The target was a bacterial Gfo/Idh/MocA-like oxidoreductase N-terminal domain-containing protein.

Target sequence: MKVGLIGAGLQARRRARTLNGAELAMIAAANWDEAKLLADEVGCEATANWEEVVERADVEVVIVCTPPHLHAPISIAAMRAGKHVLCEKPLARVPEEAEEIVDVARETKMKLKCGFNLRHHRAIRQAREWLEQGAIGDLGFIR

Starting minibinder sequence: QQPFLVILTHGGDTAPFLVTESQAKRAVVAWNQLTLEADDDDDDFDLELDYDEPFTVTFTFGSDDDDDDDEARRLFERLRSLIRDLVRQ

Backbone model:
């Protein structure tokens, strides 16, 4: 199972370079040239349409590194598609969006973490942990 | 309605609260406002939403290496006080 990265700015570039290329399925950014350049650098697919990342069956975790107005729409869509979310601060621009994110996380039972920093591997370690937990947790159903 | 669990941490200091859904959402909104006020290199404030029973919201202030961060301690206490007031109502 793999990670999807949405965003191609400075933050997205740093995260993409720390990911194992086998773990990263797709990079999305509204600017196709930026998405393509970064995806070629790390060895994955590119798209101008972040919905493609969210819809991929092989993506289990989505990292959101977009401008803030896109944080809630992308996080909500990702959780509704059965994906765990790692989102940059802020969680949302307005209170109503933050409340909706809580509702969707509860409804979907997907995990969301917000607040990883610019130079830290914590987001990448968290993504790996969630991928590993998914694989290990499924073995527990052999009863 | 099933209760929510809100956990605040700073260093080794942990403050759990059993809250309603409405109170949990208000806590998340308050935390989000704090992140809008903070600098871009604020690695001190993490939120985690995790489905277990009960549904759990965890707010982490500061890292293990930065226990001396007065701002992280202050923000921990601000949110803790807010949540304490919410549950009294």
């Amino acid at each position: 199972m793999k990670v999807g990265l949405i965003g191609a700015g400075l933050q997205a570039r740093r995260r993409a370079r720390t990911l194992n290329g086998a773990e990263l399925a797709m990079i999305a950014a509204a600017n196709w040239d930026e998405a393509k350049l970064l995806a070629d650098e790390v060895g994955c697919e590119a798209t101008a349409n972040w919905e493609e990342v969210v819809e991929r069956a092989d993506v289990e975790v989505v990292i959101v590194c977009t401008p803030p107005h896109l944080h809630a729409p992308i996080s909500i869509a990702a959780m509704r598609a059965g994906k765990h979310v790692l989102c940059e601060k802020p969680l949302a621009r307005v209170p109503e969006e933050a409340e909706e994110i809580v509702d969707v996380a509860r409804e979907t039972k997907m995990k969301l973490k917000c607040g990883f920093n610019l130079r830290h591997h914590r987001a990448i370690r968290q993504a790996r942990e969630w991928l590993e937990q998914g694989a290990i947790g499924d073995l527990g159903f052999i009863r | 309605q099933q209760p929510f669990l809100v956990i605040l941490t700073h260093g080794g200091d942990t403050a759990p609260f059993l809250v309603t859904e409405s109170q949990a959402k208000r806590a998340v909104v308050a935390w989000n406002q704090l992140t809008l006020e903070a600098d871009d290199d604020d690695d001190d404030f993490d939120l985690e939403l995790d489905y277990d029973e009960p549904f759990t919201v965890t707010f982490t202030f500061g890292s293990d290496d930065d226990d001396d961060d007065d701002e992280a301690r202050r923000l921990f206490e601000r949110l803790r006080s807010l949540i304490r007031d919410l549950v009294r109502q």

All structures and binding effects described here came from computation rather than measurement.

The Phe4→Leu/Lys25→Trp/Val28→Gly variant had a far lower predicted affinity than its parent, the starting design. It could not be placed reliably on the target. In the parent, Phe4 lay against target Arg106, while Lys25 and Val28 of the first helix covered target Val102, and Lys25 formed a salt bridge with target Asp103. Tryptophan could not supply that charge, and glycine probably both left a gap and weakened the helix.

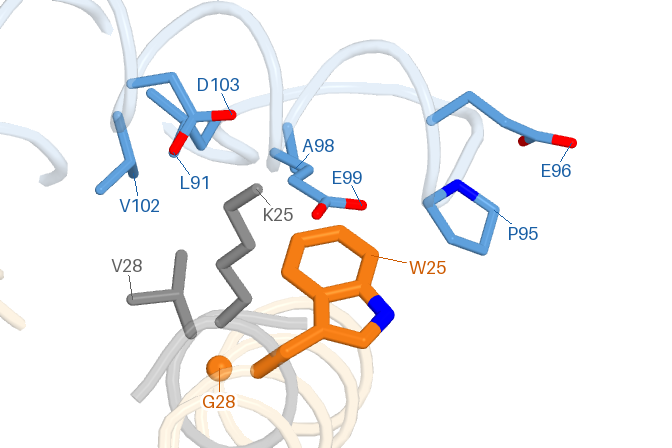
Lys25→Trp and Val28→Gly near target Glu99, Val102 and Asp103, with old side chains gray, new ones orange and target residues blue. In every panel, a dashed line is a polar contact in that particular model; the text follows the consensus of the predictions, so the two can differ.

According to the model, Lys25→Met/Leu49→Ala/Phe55→Gln likely diminished binding greatly, again leaving no dependable complex. Leu49, in the binder's third strand, had rested on target Val102, Ala105 and Leu112, and Phe55, in the fourth, on target Ala105 and Arg106. A smaller and a more polar side chain presumably uncovered this largely hydrophobic patch, while methionine forfeited the Lys25 salt bridge.

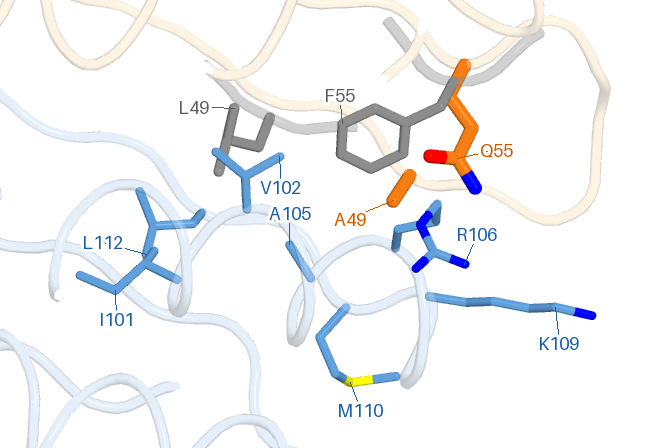
Leu49→Ala and Phe55→Gln, laid onto the parent's pose, near target Val102, Ala105, Arg106 and Leu112.

Asp42→Asn/Phe45→His/Phe55→Trp was expected to lower affinity sharply. Asn42, in a binder loop, gained a backbone hydrogen bond to target Lys89, and His45 remained as peripheral as the phenylalanine. Trp55 kept target Arg106 but lost Ala105, suggesting that the larger ring fitted this site poorly.

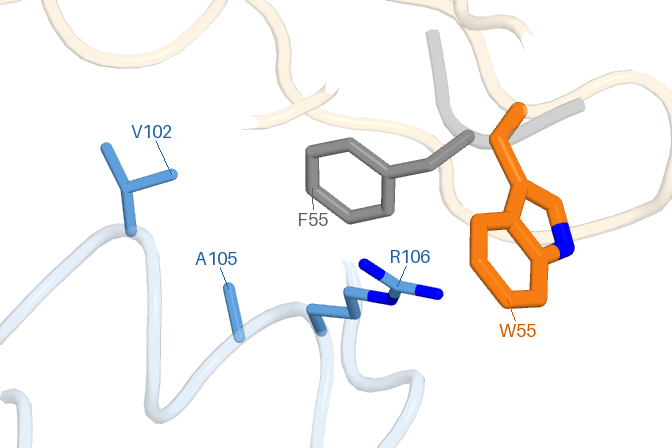
Phe55→Trp beside target Val102, Ala105 and Arg106.

With Glu21→Phe/Val29→Leu/Leu47→Asn in place, the modelled binder plausibly bound far worse. Phe21 traded a salt bridge with target Arg106 for contact with Val102 and Arg106, and Leu29 exchanged target Pro95 for Ala98. Asn47 preserved the backbone pairing with target Cys114 but gave up the hydrophobic contact with Leu91. The binder shifted, drawing its Leu49 and Phe55 away from target Ala105.

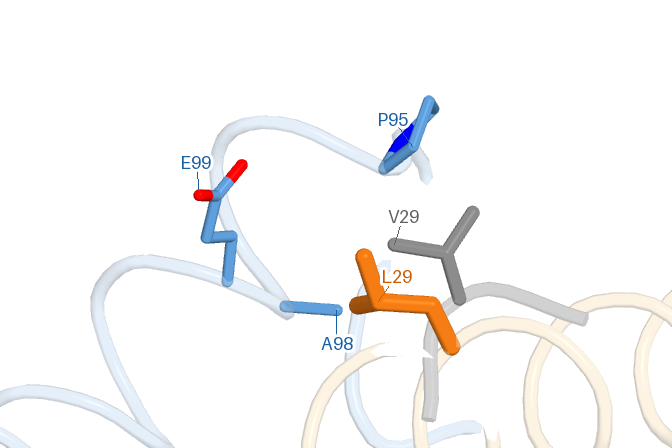
Val29→Leu beside target Pro95, Ala98 and Glu99.

The predicted affinity of the Val29→Phe/Phe45→Val/Phe55→Ile variant was also far below the parent's. Phe29 reached target Val94 and Ala98 but left Glu99, and Val45 only grazed the surface. Both Ile55 and the unchanged Leu49 lost target Ala105. Although binder Tyr51 now touched that alanine, the original packing may have mattered more.

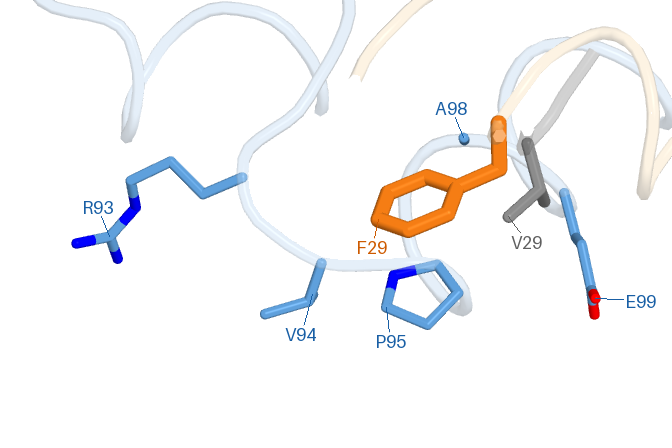
Val29→Phe among target Val94, Pro95, Ala98 and Glu99.

In the model, Phe45→Lys/Leu49→Met/Tyr51→Ile likely had little effect on binding, and the parent was retained. The binder's strand slid by two residues. Met49 took over the role of Leu47 at target Leu91 and Cys114, while Ile51 took that of Leu49 at target Val102, Ala105 and Leu112. Lys45 made no lasting contact. Apparently, different residues could serve these sites if they restored both the aliphatic packing and the backbone pairing.

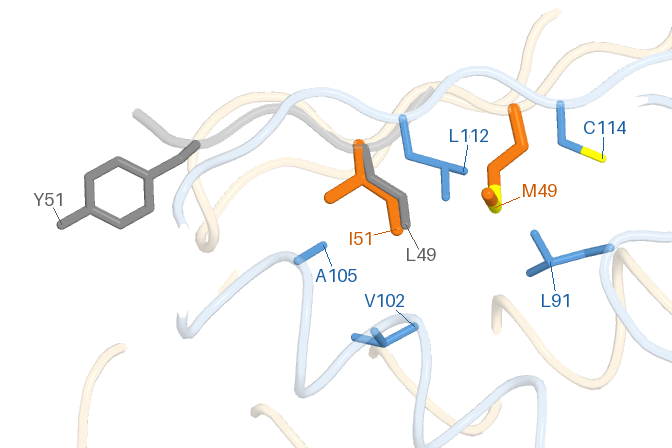
Leu49→Met and Tyr51→Ile, with the old binder laid onto the new pose, near target Leu91, Val102, Leu112 and Cys114.

Asn32→Pro/Phe45→Gln/Tyr51→Glu was expected to reduce affinity severely, and no trustworthy binding mode emerged. Asn32 had hydrogen-bonded to the backbone of target Leu91 and Ala92. Proline could not do so and probably distorted the binder's helix as well. The aromatic contact between Tyr51 and target Lys109 was also sacrificed.

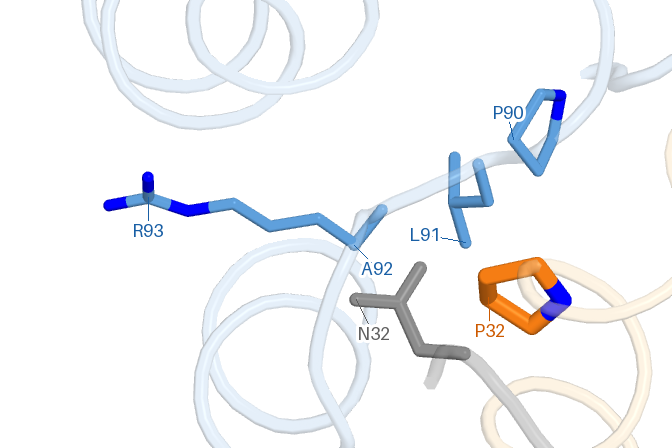
Asn32→Pro beside target Pro90, Leu91, Ala92 and Arg93.

Carrying Lys25→Val/Phe45→Ile/Leu49→Phe, the binder was predicted to bind much worse. Val25 still touched target Glu99 but lost Val102 and the Asp103 salt bridge, while Ile45 stayed marginal. Phe49 retained the leucine's partners, yet binder Phe55 lost target Ala105. Crowding by the new ring may therefore have compounded the loss of the lysine.

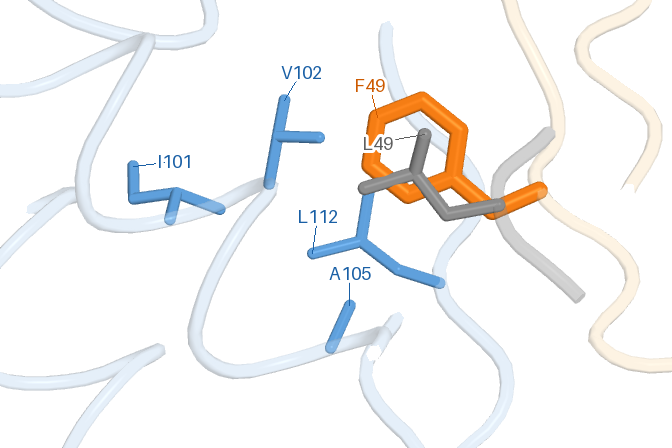
Leu49→Phe among target Ile101, Val102, Ala105 and Leu112.

The Val29→Tyr/Trp31→Tyr/Phe55→Gln variant showed a much lower computed affinity and no credible position on the target. The parent's Val29 had met target Pro95 and Glu99, and its Trp31 had covered target Cys114. Altering both helix contacts while making position 55 polar probably disturbed too much of the interface at once.

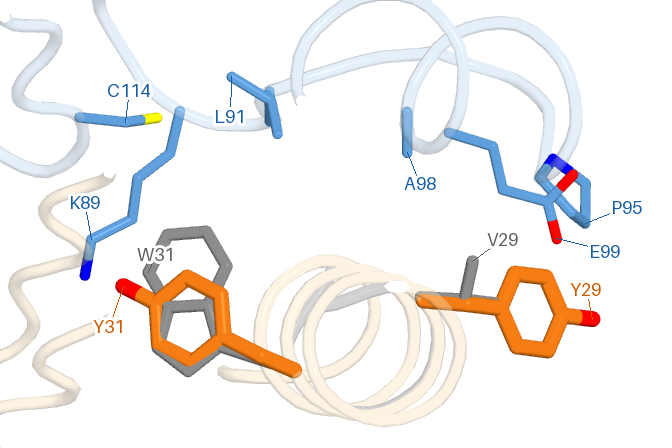
Val29→Tyr and Trp31→Tyr, laid onto the parent's pose, near target Pro95, Glu99 and Cys114.

Modelling suggested that Glu21→Gln/Asp42→Leu/Tyr51→Trp left binding about the same, so the parent was kept. Glu21 had paired with target Arg106 while sitting close to the like-charged Asp103, whereas neutral Gln21 hydrogen-bonded to both. Relief of the repulsion may have offset the lost salt bridge. Leu42 reached target Phe116, and Trp51 preserved the contact with target Lys109.

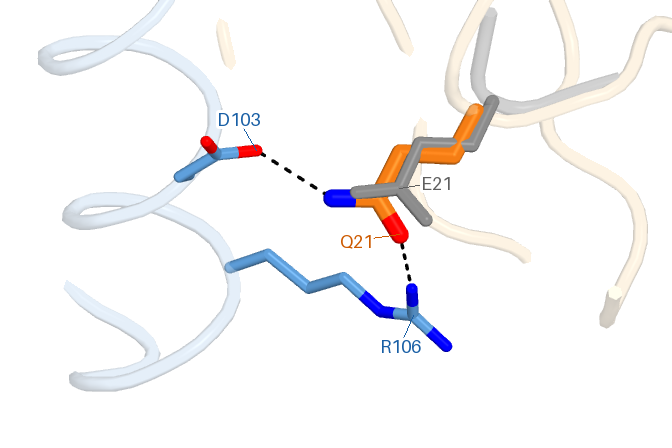
Glu21→Gln beside target Asp103 and Arg106.

Val28→Leu/Leu36→Lys/Phe45→Tyr was expected to lower affinity, although each new residue added contacts. Leu28 reached target Ala98, Lys36 hydrogen-bonded to the backbone of target Arg93, and Tyr45 paired with the backbone of target Gly115. However, binder Lys25 lost target Val102, and binder Leu49 lost both target Ala105 and its pairing with Leu112. The gains seemed to come at the expense of the core.

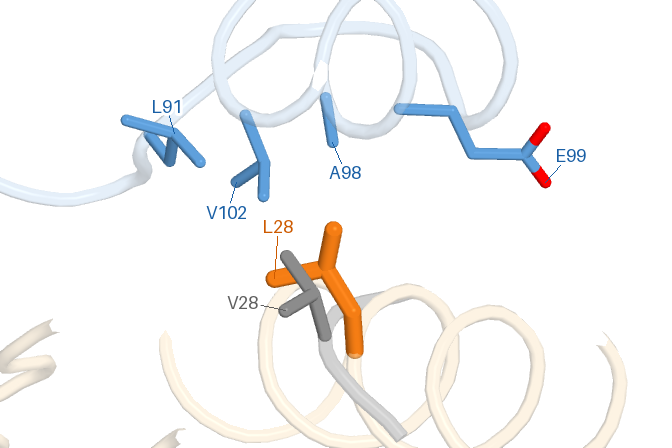
Val28→Leu near target Leu91, Ala98, Glu99 and Val102.

With Val28→Trp/Asn32→Tyr/Asp42→Tyr in place, predicted binding was far weaker, and the complex could not be modelled with confidence. Asp42 had made no stable contact, so the helix replacements were the likelier cause. Large rings probably could not fit where Val28 met target Val102 and Asn32 bonded to the target backbone.

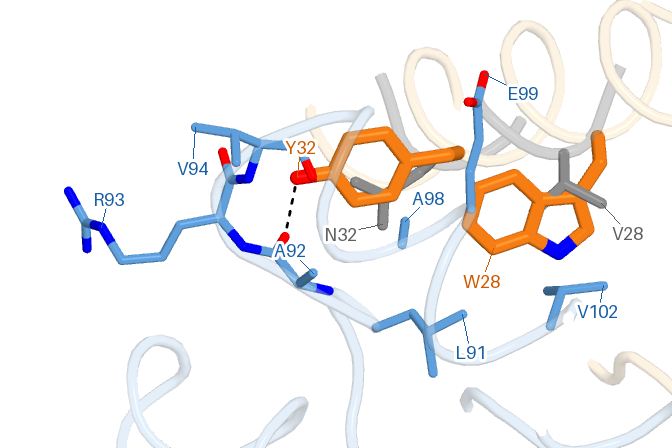
Asn32→Tyr and Val28→Trp near target Leu91, Ala92, Ala98 and Val102.

The Glu21→Arg/Asp46→Tyr/Glu48→Gln variant had a higher predicted affinity and became the new parent. Arg21 formed a salt bridge with target Asp103, though it now lay near the like-charged Arg106. In the third strand, Tyr46 gave up the aspartate's salt bridge with target Arg122 but spread across Lys113, Gly115, Phe116 and Arg122. Gln48 remained marginal, and binder Leu49 gained target Ile101. The broader aromatic contact may have helped, but its share was not isolated.

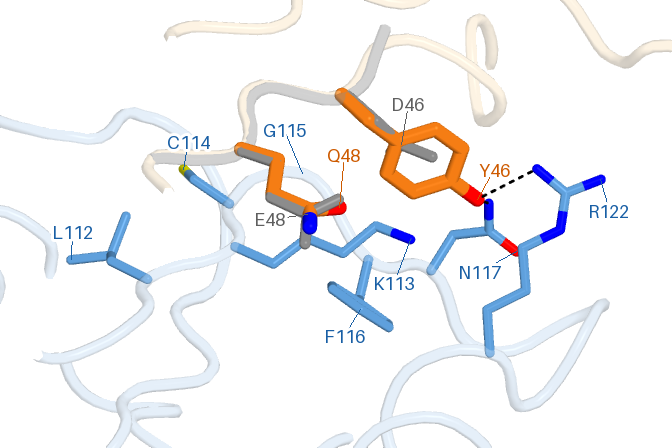
Asp46→Tyr and Glu48→Gln near target Lys113, Gly115, Phe116 and Arg122.

According to the model, Gln2→Glu/Leu36→Met/Gln48→Glu likely enhanced binding further, and this variant was carried forward as the parent. Glu2, in a previously unengaged binder loop, formed a salt bridge with target Arg106, perhaps replacing the one once made by Glu21. Met36 touched target Pro90 as leucine had. The restored Glu48 stayed peripheral, suggesting that glutamine had not been essential to the earlier gain.

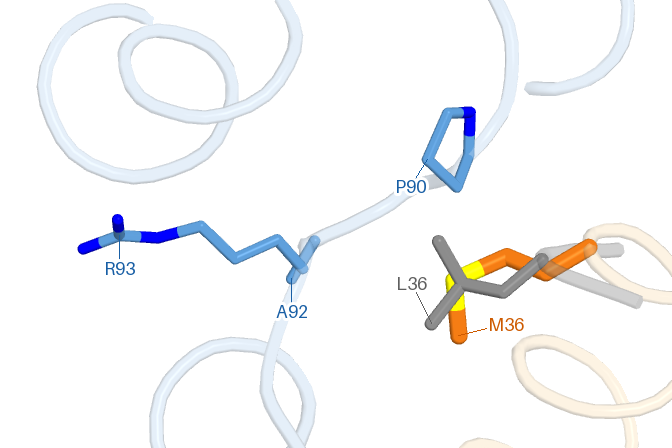
Leu36→Met beside target Pro90, Ala92 and Arg93.

Met36→Phe/Asp44→Ser/Phe55→Asp was expected to lower affinity. Phe36 extended to target Arg93, Ser44 lost a faint contact with target Arg122, and Asp55 exchanged packing against target Ala105 and Arg106 for a salt bridge with the arginine. The binder shifted, separating its Phe4 from target Arg106 and its Tyr46 from target Lys113. Charge pairing seemed a poor substitute for the phenyl ring at position 55.

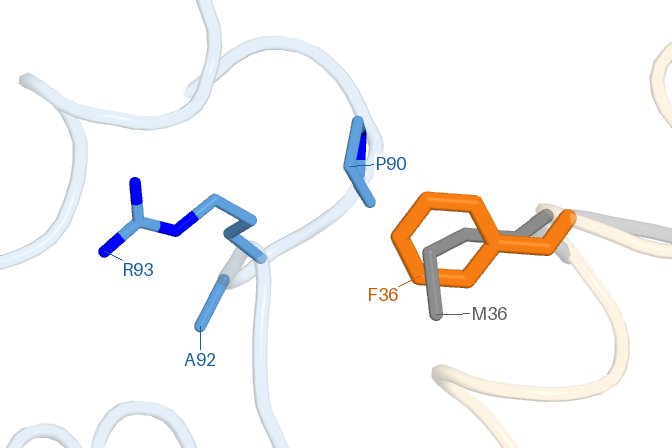
Met36→Phe beside target Pro90, Ala92 and Arg93.

Bearing Arg21→Glu/Tyr46→Asp/Phe55→Asp, the modelled binder plausibly bound far worse. Glu21 regained target Arg106 but again faced the like-charged Asp103. Asp46 lost target Gly115, binder Leu49 lost target Ile101, and salt bridges from Asp55 to target Arg106 and Lys109 did not compensate. The drop exceeded that of the other Asp55 variant, consistent with a contribution from Arg21, Tyr46 or both.

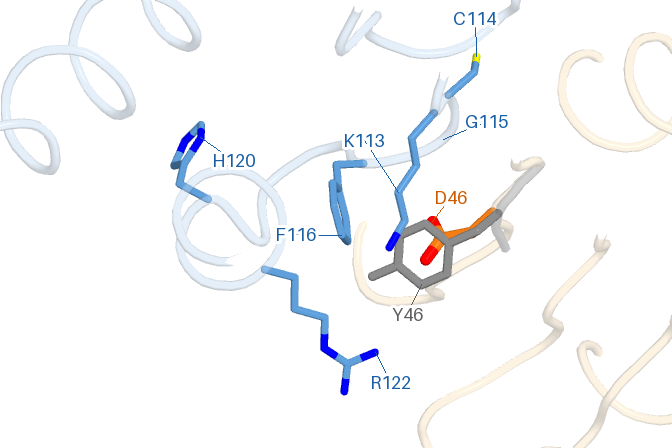
Tyr46→Asp near target Lys113, Gly115, Phe116 and Arg122.

The computed affinity of the Glu2→Leu/Asp44→Glu/Tyr46→His variant was lower than the parent's. Leu2 lost the salt bridge and all steady contact with target Arg106, and Glu44 did not engage the target. His46 kept the tyrosine's partners, target Lys113, Gly115 and Phe116. The missing charge at position 2 was thus the clearest explanation, although the smaller ring may have contributed.

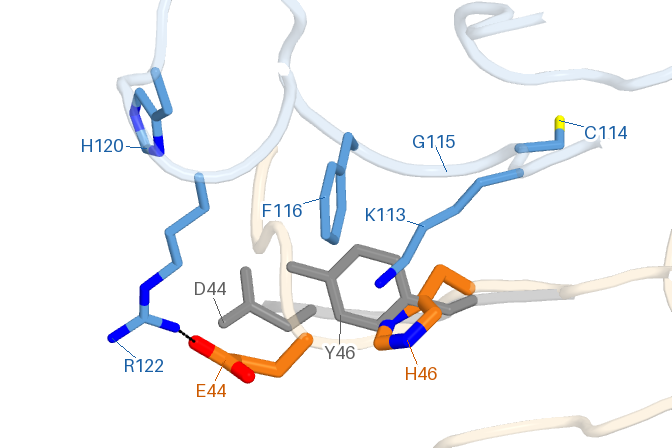
Tyr46→His and Asp44→Glu near target Lys113, Gly115, Phe116 and Arg122.

The best design overall carried Gln2→Glu/Glu21→Arg/Leu36→Met/Asp46→Tyr. It was predicted to bind better than the starting design, through a confidently modelled interface.

Final sequence: QEPFLVILTHGGDTAPFLVTRSQAKRAVVAWNQLTMEADDDDDDFYLELDYDEPFTVTFTFGSDDDDDDDEARRLFERLRSLIRDLVRQ

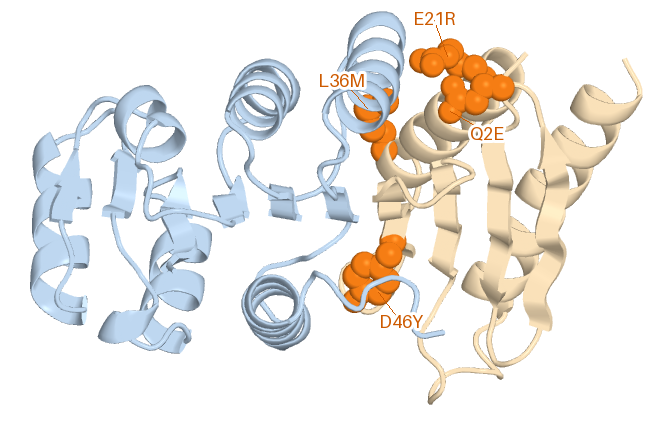
The whole final complex, with the target pale blue, the binder pale orange and side chains that differ from the start as orange spheres.

Taken together, the predictions favored a binder that paired a strand with the backbone of target Leu112 and Cys114 and anchored it with aliphatic side chains. Binder Leu47 served this purpose at target Leu91, and Leu49 at target Ile101, Val102, Ala105 and Leu112. Aromatic residues flanked this core, with Tyr46 over target Lys113, Gly115 and Phe116, Tyr51 against target Lys109, and Phe55 on target Ala105 and Arg106.

Along the binder's helix, the models preferred compact valines at positions 28 and 29, Trp31 over target Cys114, Asn32 for hydrogen bonds to the target backbone, and an aliphatic residue at position 36 against target Pro90. The favored charges were positive at binder positions 21 and 25, facing target Asp103, and negative at position 2, facing target Arg106.

The predictions disfavored variants that replaced Lys25, Asn32 or Phe55, put glycine or larger residues at position 28, enlarged position 29, placed alanine or phenylalanine at position 49, or made position 47 polar. Because replacements were always made in groups, these individual preferences remained inferences. More generally, added peripheral contacts were not favored when they came with looser packing around target Val102 and Ala105.